# Mutating a nanobody against a MaoC dehydratase-like protein

Target, a MaoC dehydratase-like protein from Actinomycetes: MNPHRSAALPEAGTALPGREFVVSRSDLIRYAGASRDYNPIHWSDRIARRSGLPGVVAHGMLTMSLAVRTVTEWAGPEATVVDYRASFANPVVVPDDDGVTLSVTATVAEHLGEDRIRFRLSVRLGDSKVLTKSYVVIQLRRAS

Starting nanobody, numbered sequentially along the chain: EVQLVESGGGLVQAGGSLRLSCVASGITVEDALLAWYRQPPGNERDWVATIFNEFIRYADSVKGRFTVSRDNAKNTLYLQMNSLEPEDTATYYCWDLDRRIWGQGTLVTVSS

Co-folded model of the target and the binder:
């Protein structure tokens, strides 16, 4: 499916198709290896709880990488991320079971010119807000 | 380079109040996963409170008496301690959970 087959870009206020991502303990182990972030709050319930967390939590960067896929997979391989800002409202607690589902929505906030679009990102875990005041700016075509 | 510097400790009578400060450099407290810990004399460090933006949690022993807060303009985390008891006597530390960096600590002594 080619997201650029339409000649028209989405207007401000338009939501992209929502995405769901399952995050499990196995995903955290894989991400820890890839990122070399072995902080035990990402794999030890005991250590996470001794730090005041409800249990093992996902890496913030993993959550950000999943959230931005909602936009980059829509935008296609020629698009680039030129700015990405995220603020976390709550941690993503991942139980020692089948994992949790993150729900991501991206809404066009504004067109910035030069084929750049700012999207507002919303990430939720059930009723809990994970990201707040977060956005990504995509460049749809390579700059000349 | 990341640094956490605590201050505001001292001697206080039981029932009194004290506010500790943790001034950060190299990180932004607004976006950081931070905690207060305390180490009573001769004992291990105990968790006191954790703050991560809107997520705030307290140890049962301090709930209702201690409050964490931030001043983002000063890049400072606070611990307001009220109704202090002798068992609150400890060196208090600021801790960055993600970066695993401790401050140097500030001593609080609560006399009976």
């Amino acid at each position: 499916m080619n997201p650029h087959r339409s000649a028209a870009l989405p207007e401000a206020g338009t939501a992209l198709p929502g995405r769901e991502f399952v995050v499990s303990r196995s995903d955290l182990i894989r991400y820890a290896g890839a990122s070399r972030d072995y902080n035990p709050i990402h794999w030890s319930d005991r250590i996470a709880r001794r730090s005041g967390l409800p249990g093992v939590v996902a890496h913030g960067m993993l959550t950000m990488s999943l959230a931005v896929r909602t936009v980059t997979e829509w935008a296609g391989p020629e698009a680039t991320v030129v700015d990405y800002r995220a603020s976390f409202a709550n941690p993503v607690v991942v139980p020692d079971d089948d994992g949790v589902t993150l729900s991501v929505t991206a809404t066009v906030a504004e067109h910035l010119g030069e084929d750049r679009i700012r999207f507002r990102l919303s990430v939720r875990l059930g009723d809990s807000k994970v990201l707040t005041k977060s956005y990504v700016v995509i460049q749809l075509r390579r700059a000349s | 380079e990341v640094q956490l510097v605590e201050s505001g400790g001292g001697l206080v009578q039981a029932g009194g109040s004290l506010r500790l400060s943790c001034v950060a450099s190299g990180i932004t407290v607004e976006d950081a996963l931070l905690a207060w810990y305390r180490q009573p004399p001769g004992n291990e460090r105990d968790w006191v409170a954790t703050i991560f933006n809107e997520f705030i949690r307290y140890a049962d022993s301090v709930k209702g008496r201690f409050t964490v807060s931030r001043d983002n303009a000063k890049n400072t985390l606070y611990l307001q301690m009220n109704s202090l008891e002798p068992e609150d006597t400890a060196t208090y530390y600021c801790w960055d959970l993600d970066r695993r960096i401790w401050g140097q600590g500030t001593l609080v002594t609560v006399s009976s």

Every structure and every effect on binding reported here comes from computation, not experiment.

## 1. Positions 31 and 50

Consider p.Asp31Asn with p.Thr50Ile, a pair predicted to improve binding. In CDR1, Asp31 has no lasting contact, whereas Asn31 rests on target Ser87 and hydrogen-bonds to the Phe88 backbone. In CDR2, Ile50 trades threonine's hydrogen bond to the target Ser51 backbone for packing against Gly52 and Leu53. Binder Arg57 also gains bonds to the backbone of those two residues. Either the new amide or the added hydrophobic surface could be responsible. This design becomes the parent sequence.

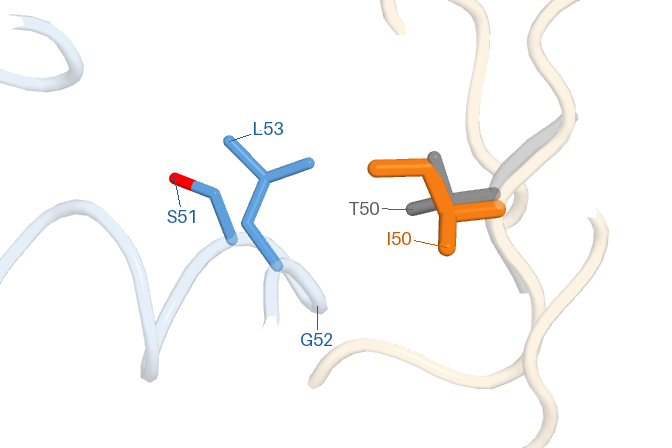
Binder p.Thr50Ile beside target Ser51, Gly52 and Leu53, with the old side chain gray, the new one orange and target residues blue. Each close-up shows one of several predicted models, with close polar atoms joined by dashes; a bond that most other predictions lack is treated as absent in the text.

## 2. Positions 31 and 50

For the p.Asn31His and p.Ile50Leu variant, predicted affinity declines sharply. His31 keeps neither of asparagine's contacts, perhaps because its ring fits poorly against the target backbone. Leu50 still lies against target Gly52 and Leu53, but binder Arg57 loses its packing on target Pro54, and binder Leu97 leaves target Leu53. The parent sequence stays.

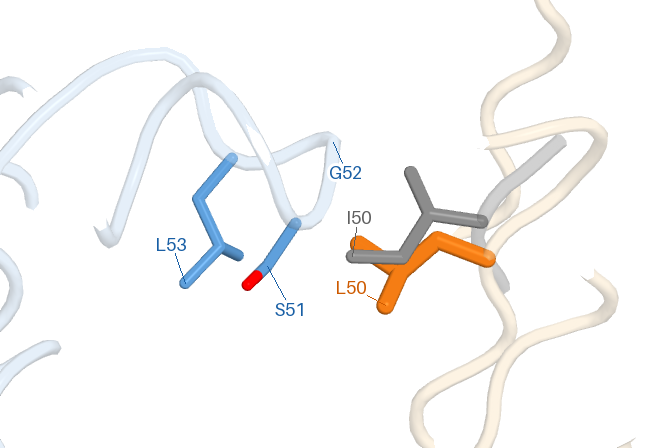
Binder p.Ile50Leu beside target Ser51, Gly52 and Leu53.

## 3. Positions 53 and 100

Probably, p.Asn53Leu with p.Arg100Tyr leaves the binder holding the target far less tightly. The model cannot place this design reliably, so its contacts are unknown. In the parent sequence, Asn53 of CDR2 hydrogen-bonds to the target Phe88 backbone, which a leucine side chain cannot do. Arg100 of CDR3 only grazes target Asn39 and Pro40. Both mutations are dropped.

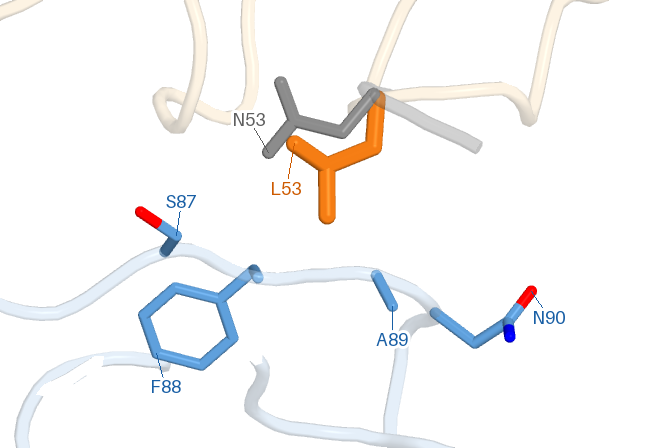
Binder p.Asn53Leu beside target Ser87, Phe88, Ala89 and Asn90.

## 4. Positions 29 and 32

Due to p.Val29Leu and p.Ala32Val, the predicted interaction is reinforced. Neither CDR1 position contacts the target steadily, before or after. Elsewhere, binder Asn31 gains packing on target Phe88 and binder Arg100 on target Pro40, while binder Glu54 loses its hold on target Ala89. The larger hydrophobic side chains may support the loop from within, though the contacts do not establish this. Both enter the parent sequence.

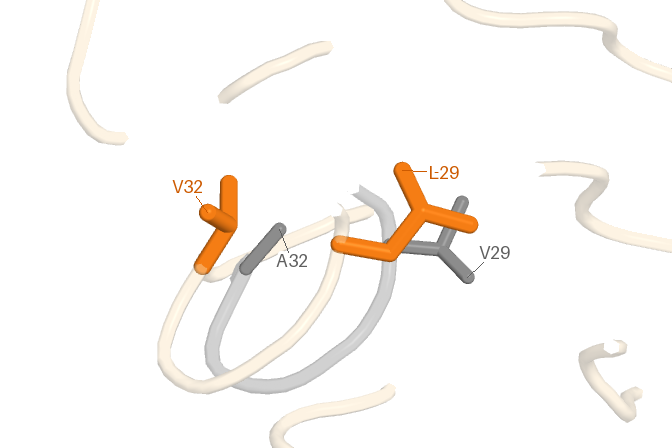
Binder p.Val29Leu and p.Ala32Val, with no target residue near enough to draw.

## 5. Positions 31 and 50

The p.Asn31Phe and p.Ile50Leu variant's modelled affinity for the target decreases greatly. Asn31 bonds to the backbone of target Ala86 and Phe88, whereas Phe31 can only lean on Ala86. Leu50 keeps isoleucine's partners, yet binder Arg57 and Leu97 again lose contacts around target Leu53 and Pro54. That repetition suggests leucine's different branching unsettles its neighbours, but each time Asn31 is replaced too. The parent sequence is kept.

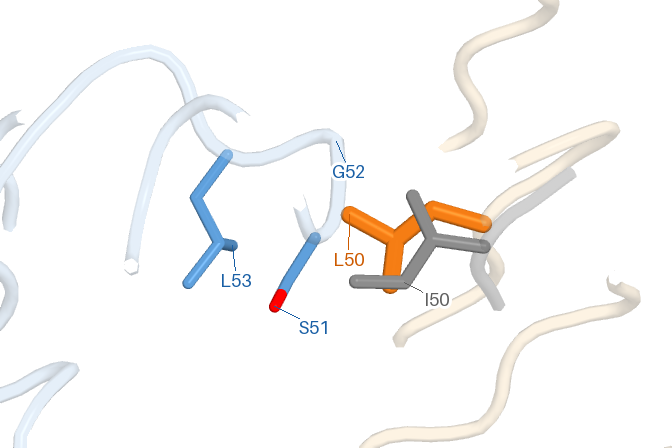
Binder p.Ile50Leu next to target Ser51, Gly52 and Leu53.

## 6. Positions 54 and 55

Consider p.Glu54Gln with p.Phe55Val, which together are expected to worsen binding greatly. No dependable binding arrangement emerges. Within CDR2, Glu54 merely brushes target Ala89, but Phe55 spans target Pro54, Asn90 and Pro91. Aromatic rings pack well on prolines, and valine is probably too short to reach both. Neither mutation is retained.

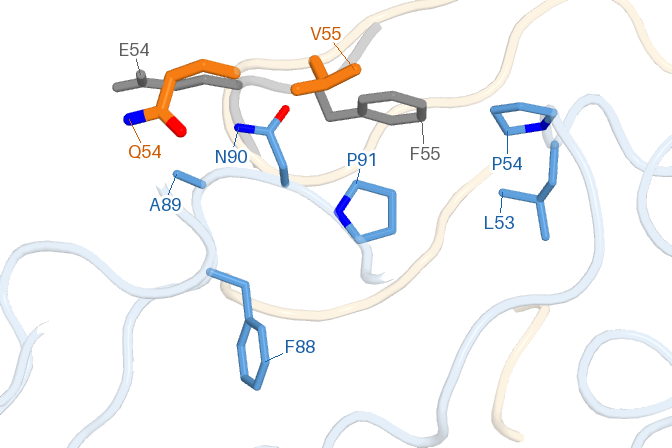
Binder p.Phe55Val and p.Glu54Gln among target Leu53, Pro54 and the Phe88 to Pro91 stretch.

## 7. Positions 52 and 53

For the p.Phe52Trp and p.Asn53Ser variant, computed affinity declines. In CDR2, Trp52 keeps phenylalanine's packing on target Phe88 and Pro91 but loses Asn90. Ser53 preserves asparagine's bond to the Phe88 backbone. Binder Asn31, however, loses both its bond and its packing there, possibly because the bulkier indole shifts the loops. The parent sequence is unchanged.

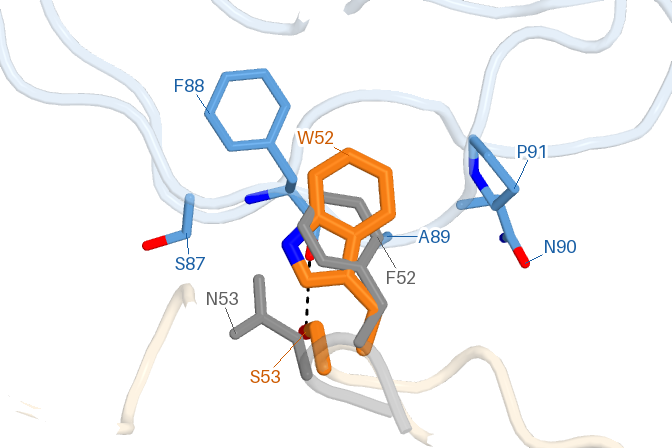
Binder p.Phe52Trp and p.Asn53Ser along target Ser87 to Pro91.

## 8. Positions 52 and 98

Probably, p.Phe52Glu with p.Asp98Ser leaves the binder gripping the target much less tightly. The predicted complex is too uncertain to read. Glu52 would bring a charge to the largely nonpolar patch that Phe52 covers, target Phe88, Asn90 and Pro91. Asp98 in CDR3 bonds to target Asn39 through its own backbone, which serine could in principle also do, so Glu52 is the likelier cause. Both are discarded.

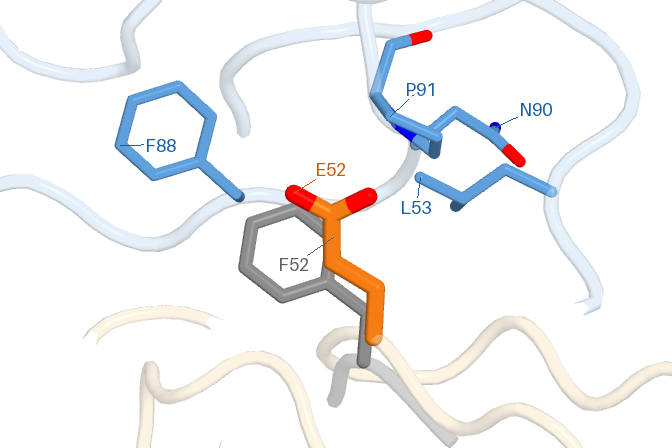
Binder p.Phe52Glu, overlaid on the parent's pose, with target Leu53, Phe88, Asn90 and Pro91.

## 9. Positions 57 and 100

Due to p.Arg57Tyr and p.Arg100Asn, the modelled interaction is severely undermined. This design has no trustworthy placement. In the parent sequence, Arg57 of CDR2 bonds to the backbone of target Gly52 and Leu53 and lies along Pro54. Tyrosine lacks arginine's flexibility and multiple donors, while Asn100 may be too short to reach target Asn39 and Pro40 as Arg100 does. Both arginines stay.

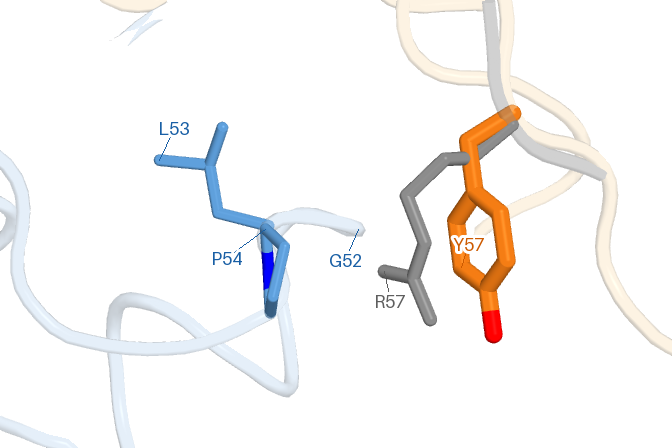
Binder p.Arg57Tyr, overlaid on the parent's pose, with target Gly52, Leu53 and Pro54.

## 10. Positions 97 and 100

The p.Leu97Phe and p.Arg100Asp variant's predicted affinity decreases steeply. Its position on the target is unresolved. Leu97 of CDR3 fits against target Ser51 and Leu53 while its backbone bonds to Asn39, and a rigid ring might disturb that fit. Asp100 also shortens the side chain and reverses the charge beside target Pro40. The parent sequence stands.

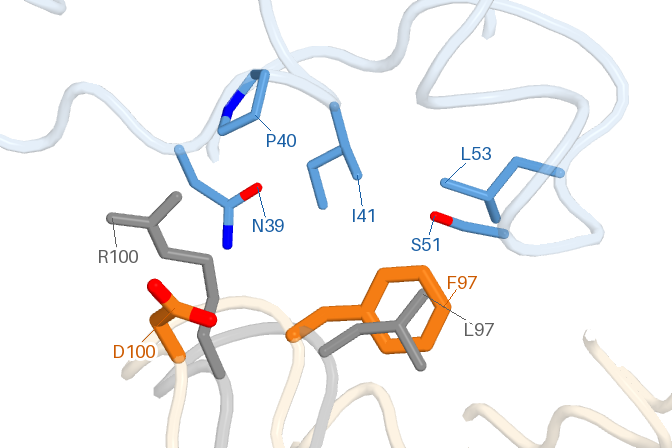
Binder p.Leu97Phe and p.Arg100Asp with target Asn39, Pro40, Ile41, Ser51 and Leu53.

## 11. Positions 33 and 55

Consider p.Leu33Phe with p.Phe55Tyr, a pair predicted to leave binding about the same. In CDR1, Leu33 hardly reaches target Ile41 and Leu53, whereas Phe33 packs against target Leu53, Val57 and Pro91. Tyr55 keeps target Asn90 and Pro91 but loses Pro54. Binder Arg57 and Leu97 also lose contacts with target Leu53, so gains and losses may cancel. The pair is not carried forward.

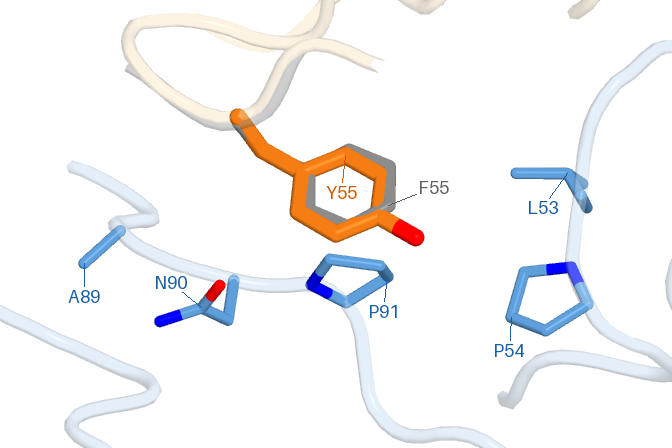
Binder p.Phe55Tyr with target Leu53, Pro54, Ala89, Asn90 and Pro91.

## 12. Positions 30 and 57

For the p.Glu30Gln and p.Arg57Glu variant, expected affinity falls sharply. The model settles on no reliable complex. Glu30 of CDR1 only skims target Ala86 and Ser87, so position 57 is the stronger suspect. A carboxylate cannot replace arginine as a donor to the backbone of target Gly52 and Leu53, and it would repel carbonyl oxygens. The parent sequence remains.

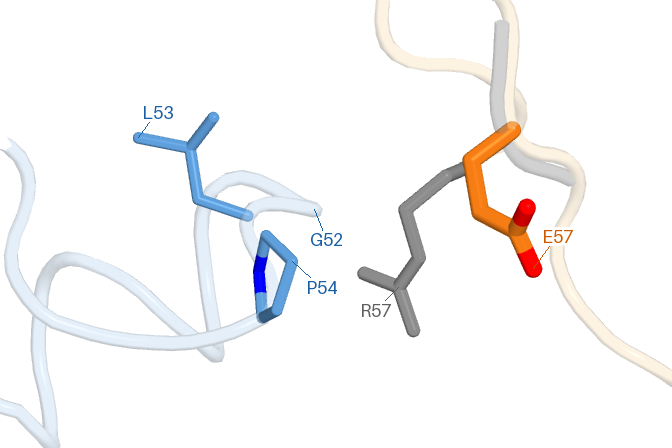
Binder p.Arg57Glu, overlaid on the parent's pose, with target Gly52, Leu53 and Pro54.

## 13. Positions 53 and 55

Probably, p.Asn53Val with p.Phe55His leaves the binder attached far less tightly. Val53 still packs on target Phe88 but bonds to it only backbone to backbone. The smaller, more polar His55 gives up phenylalanine's packing on both target prolines and just brushes Ala89 and Asn90. Binder Asn31 and Phe52 also lose contacts with target Phe88. A new salt bridge from binder Glu54 to target Lys129 apparently cannot compensate, and both mutations are set aside.

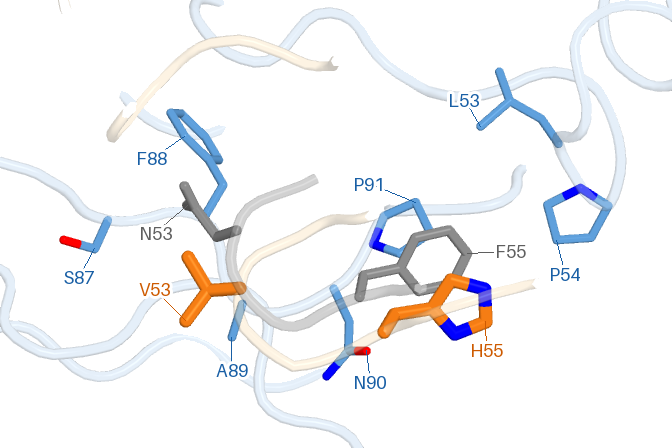
Binder p.Phe55His and p.Asn53Val with target Leu53, Pro54 and Ser87 to Pro91.

## 14. Positions 33 and 52

Due to p.Leu33Tyr and p.Phe52Met, the computed interaction is strengthened. Tyr33 turns leucine's glancing contact with target Leu53 into real packing. Met52 keeps target Phe88 and Asn90 while releasing Pro91, and binder Phe55 gains target Leu53. Since Phe33 brings no net gain alongside Tyr55, a ring at 33 may help only in the right surroundings, perhaps next to a flexible methionine. This design becomes the parent sequence.

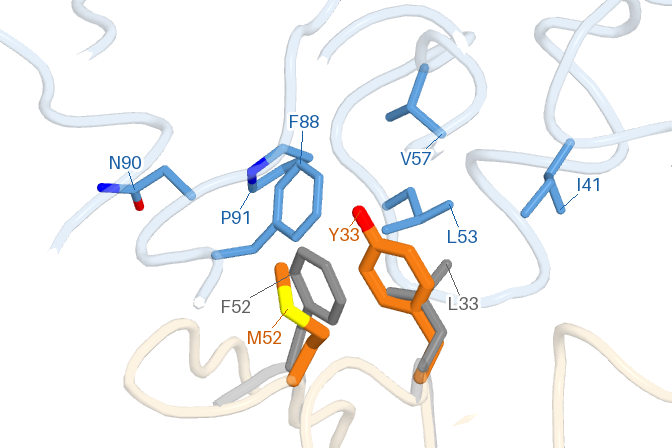
Binder p.Phe52Met and p.Leu33Tyr with target Ile41, Leu53, Val57, Phe88, Asn90 and Pro91.

## 15. Positions 50 and 97

The p.Ile50Asp and p.Leu97Val variant's predicted affinity decreases drastically. No credible arrangement is found. Both original side chains pack on target Leu53, with Ile50 also covering Gly52 and Leu97 covering Ser51. Aspartate would bury a charge there, and valine would shorten the reach from CDR3. The parent sequence is retained.

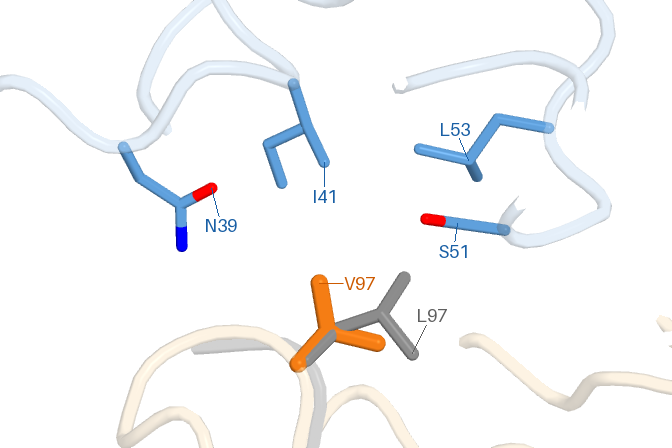
Binder p.Leu97Val, overlaid on the parent's pose, with target Asn39, Ile41, Ser51 and Leu53.

## The resulting nanobody

Design 14 is the best overall, with a confidently modelled interface and much stronger predicted binding than the start. It carries p.Val29Leu, p.Asp31Asn, p.Ala32Val, p.Leu33Tyr, p.Thr50Ile and p.Phe52Met.

Final sequence: EVQLVESGGGLVQAGGSLRLSCVASGITLENVYLAWYRQPPGNERDWVAIIMNEFIRYADSVKGRFTVSRDNAKNTLYLQMNSLEPEDTATYYCWDLDRRIWGQGTLVTVSS

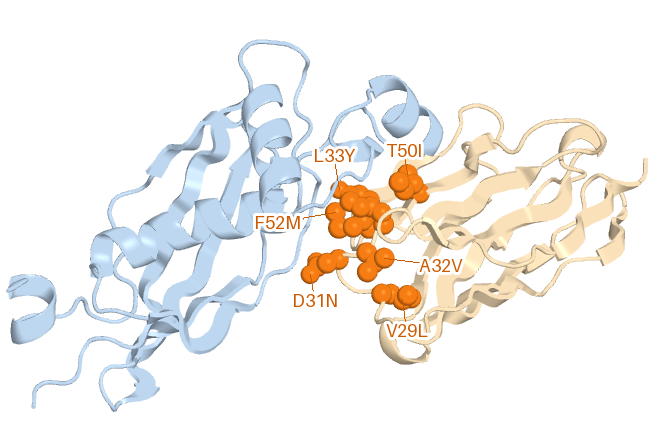
The whole final complex, with the target pale blue, the binder pale orange and side chains that differ from the start as orange spheres.

## What this target wants

The predictions favor hydrophobic cover around the target's Leu53 loop, supplied by binder Tyr33, Ile50, Phe55 and Leu97. They favor an aromatic ring at binder 55 that reaches target Pro54 and Pro91, and a moderately sized nonpolar residue at binder 52 against target Phe88. Leu29 and Val32 appear to help indirectly.

Most hydrogen bonds go to the target's backbone, which suits small amides at binder 31 and 53 for Phe88, and arginine at binder 57 for Gly52 and Leu53. In CDR3, the backbone of Leu97 and Asp98 holds target Asn39, and Arg100 rests on Pro40. Framework Tyr37, Glu44 and Trp47, never varied, meet the helix at target Arg50, with Glu44 forming a salt bridge.

Because every mutation comes paired, individual effects remain inferences. With that caution, the predictions argue against acids at binder 50, 52 or 57, rings at 31, leucine at 50, tryptophan at 52, aliphatic residues at 53, smaller side chains at 55, and replacing Arg57, Leu97 or Arg100.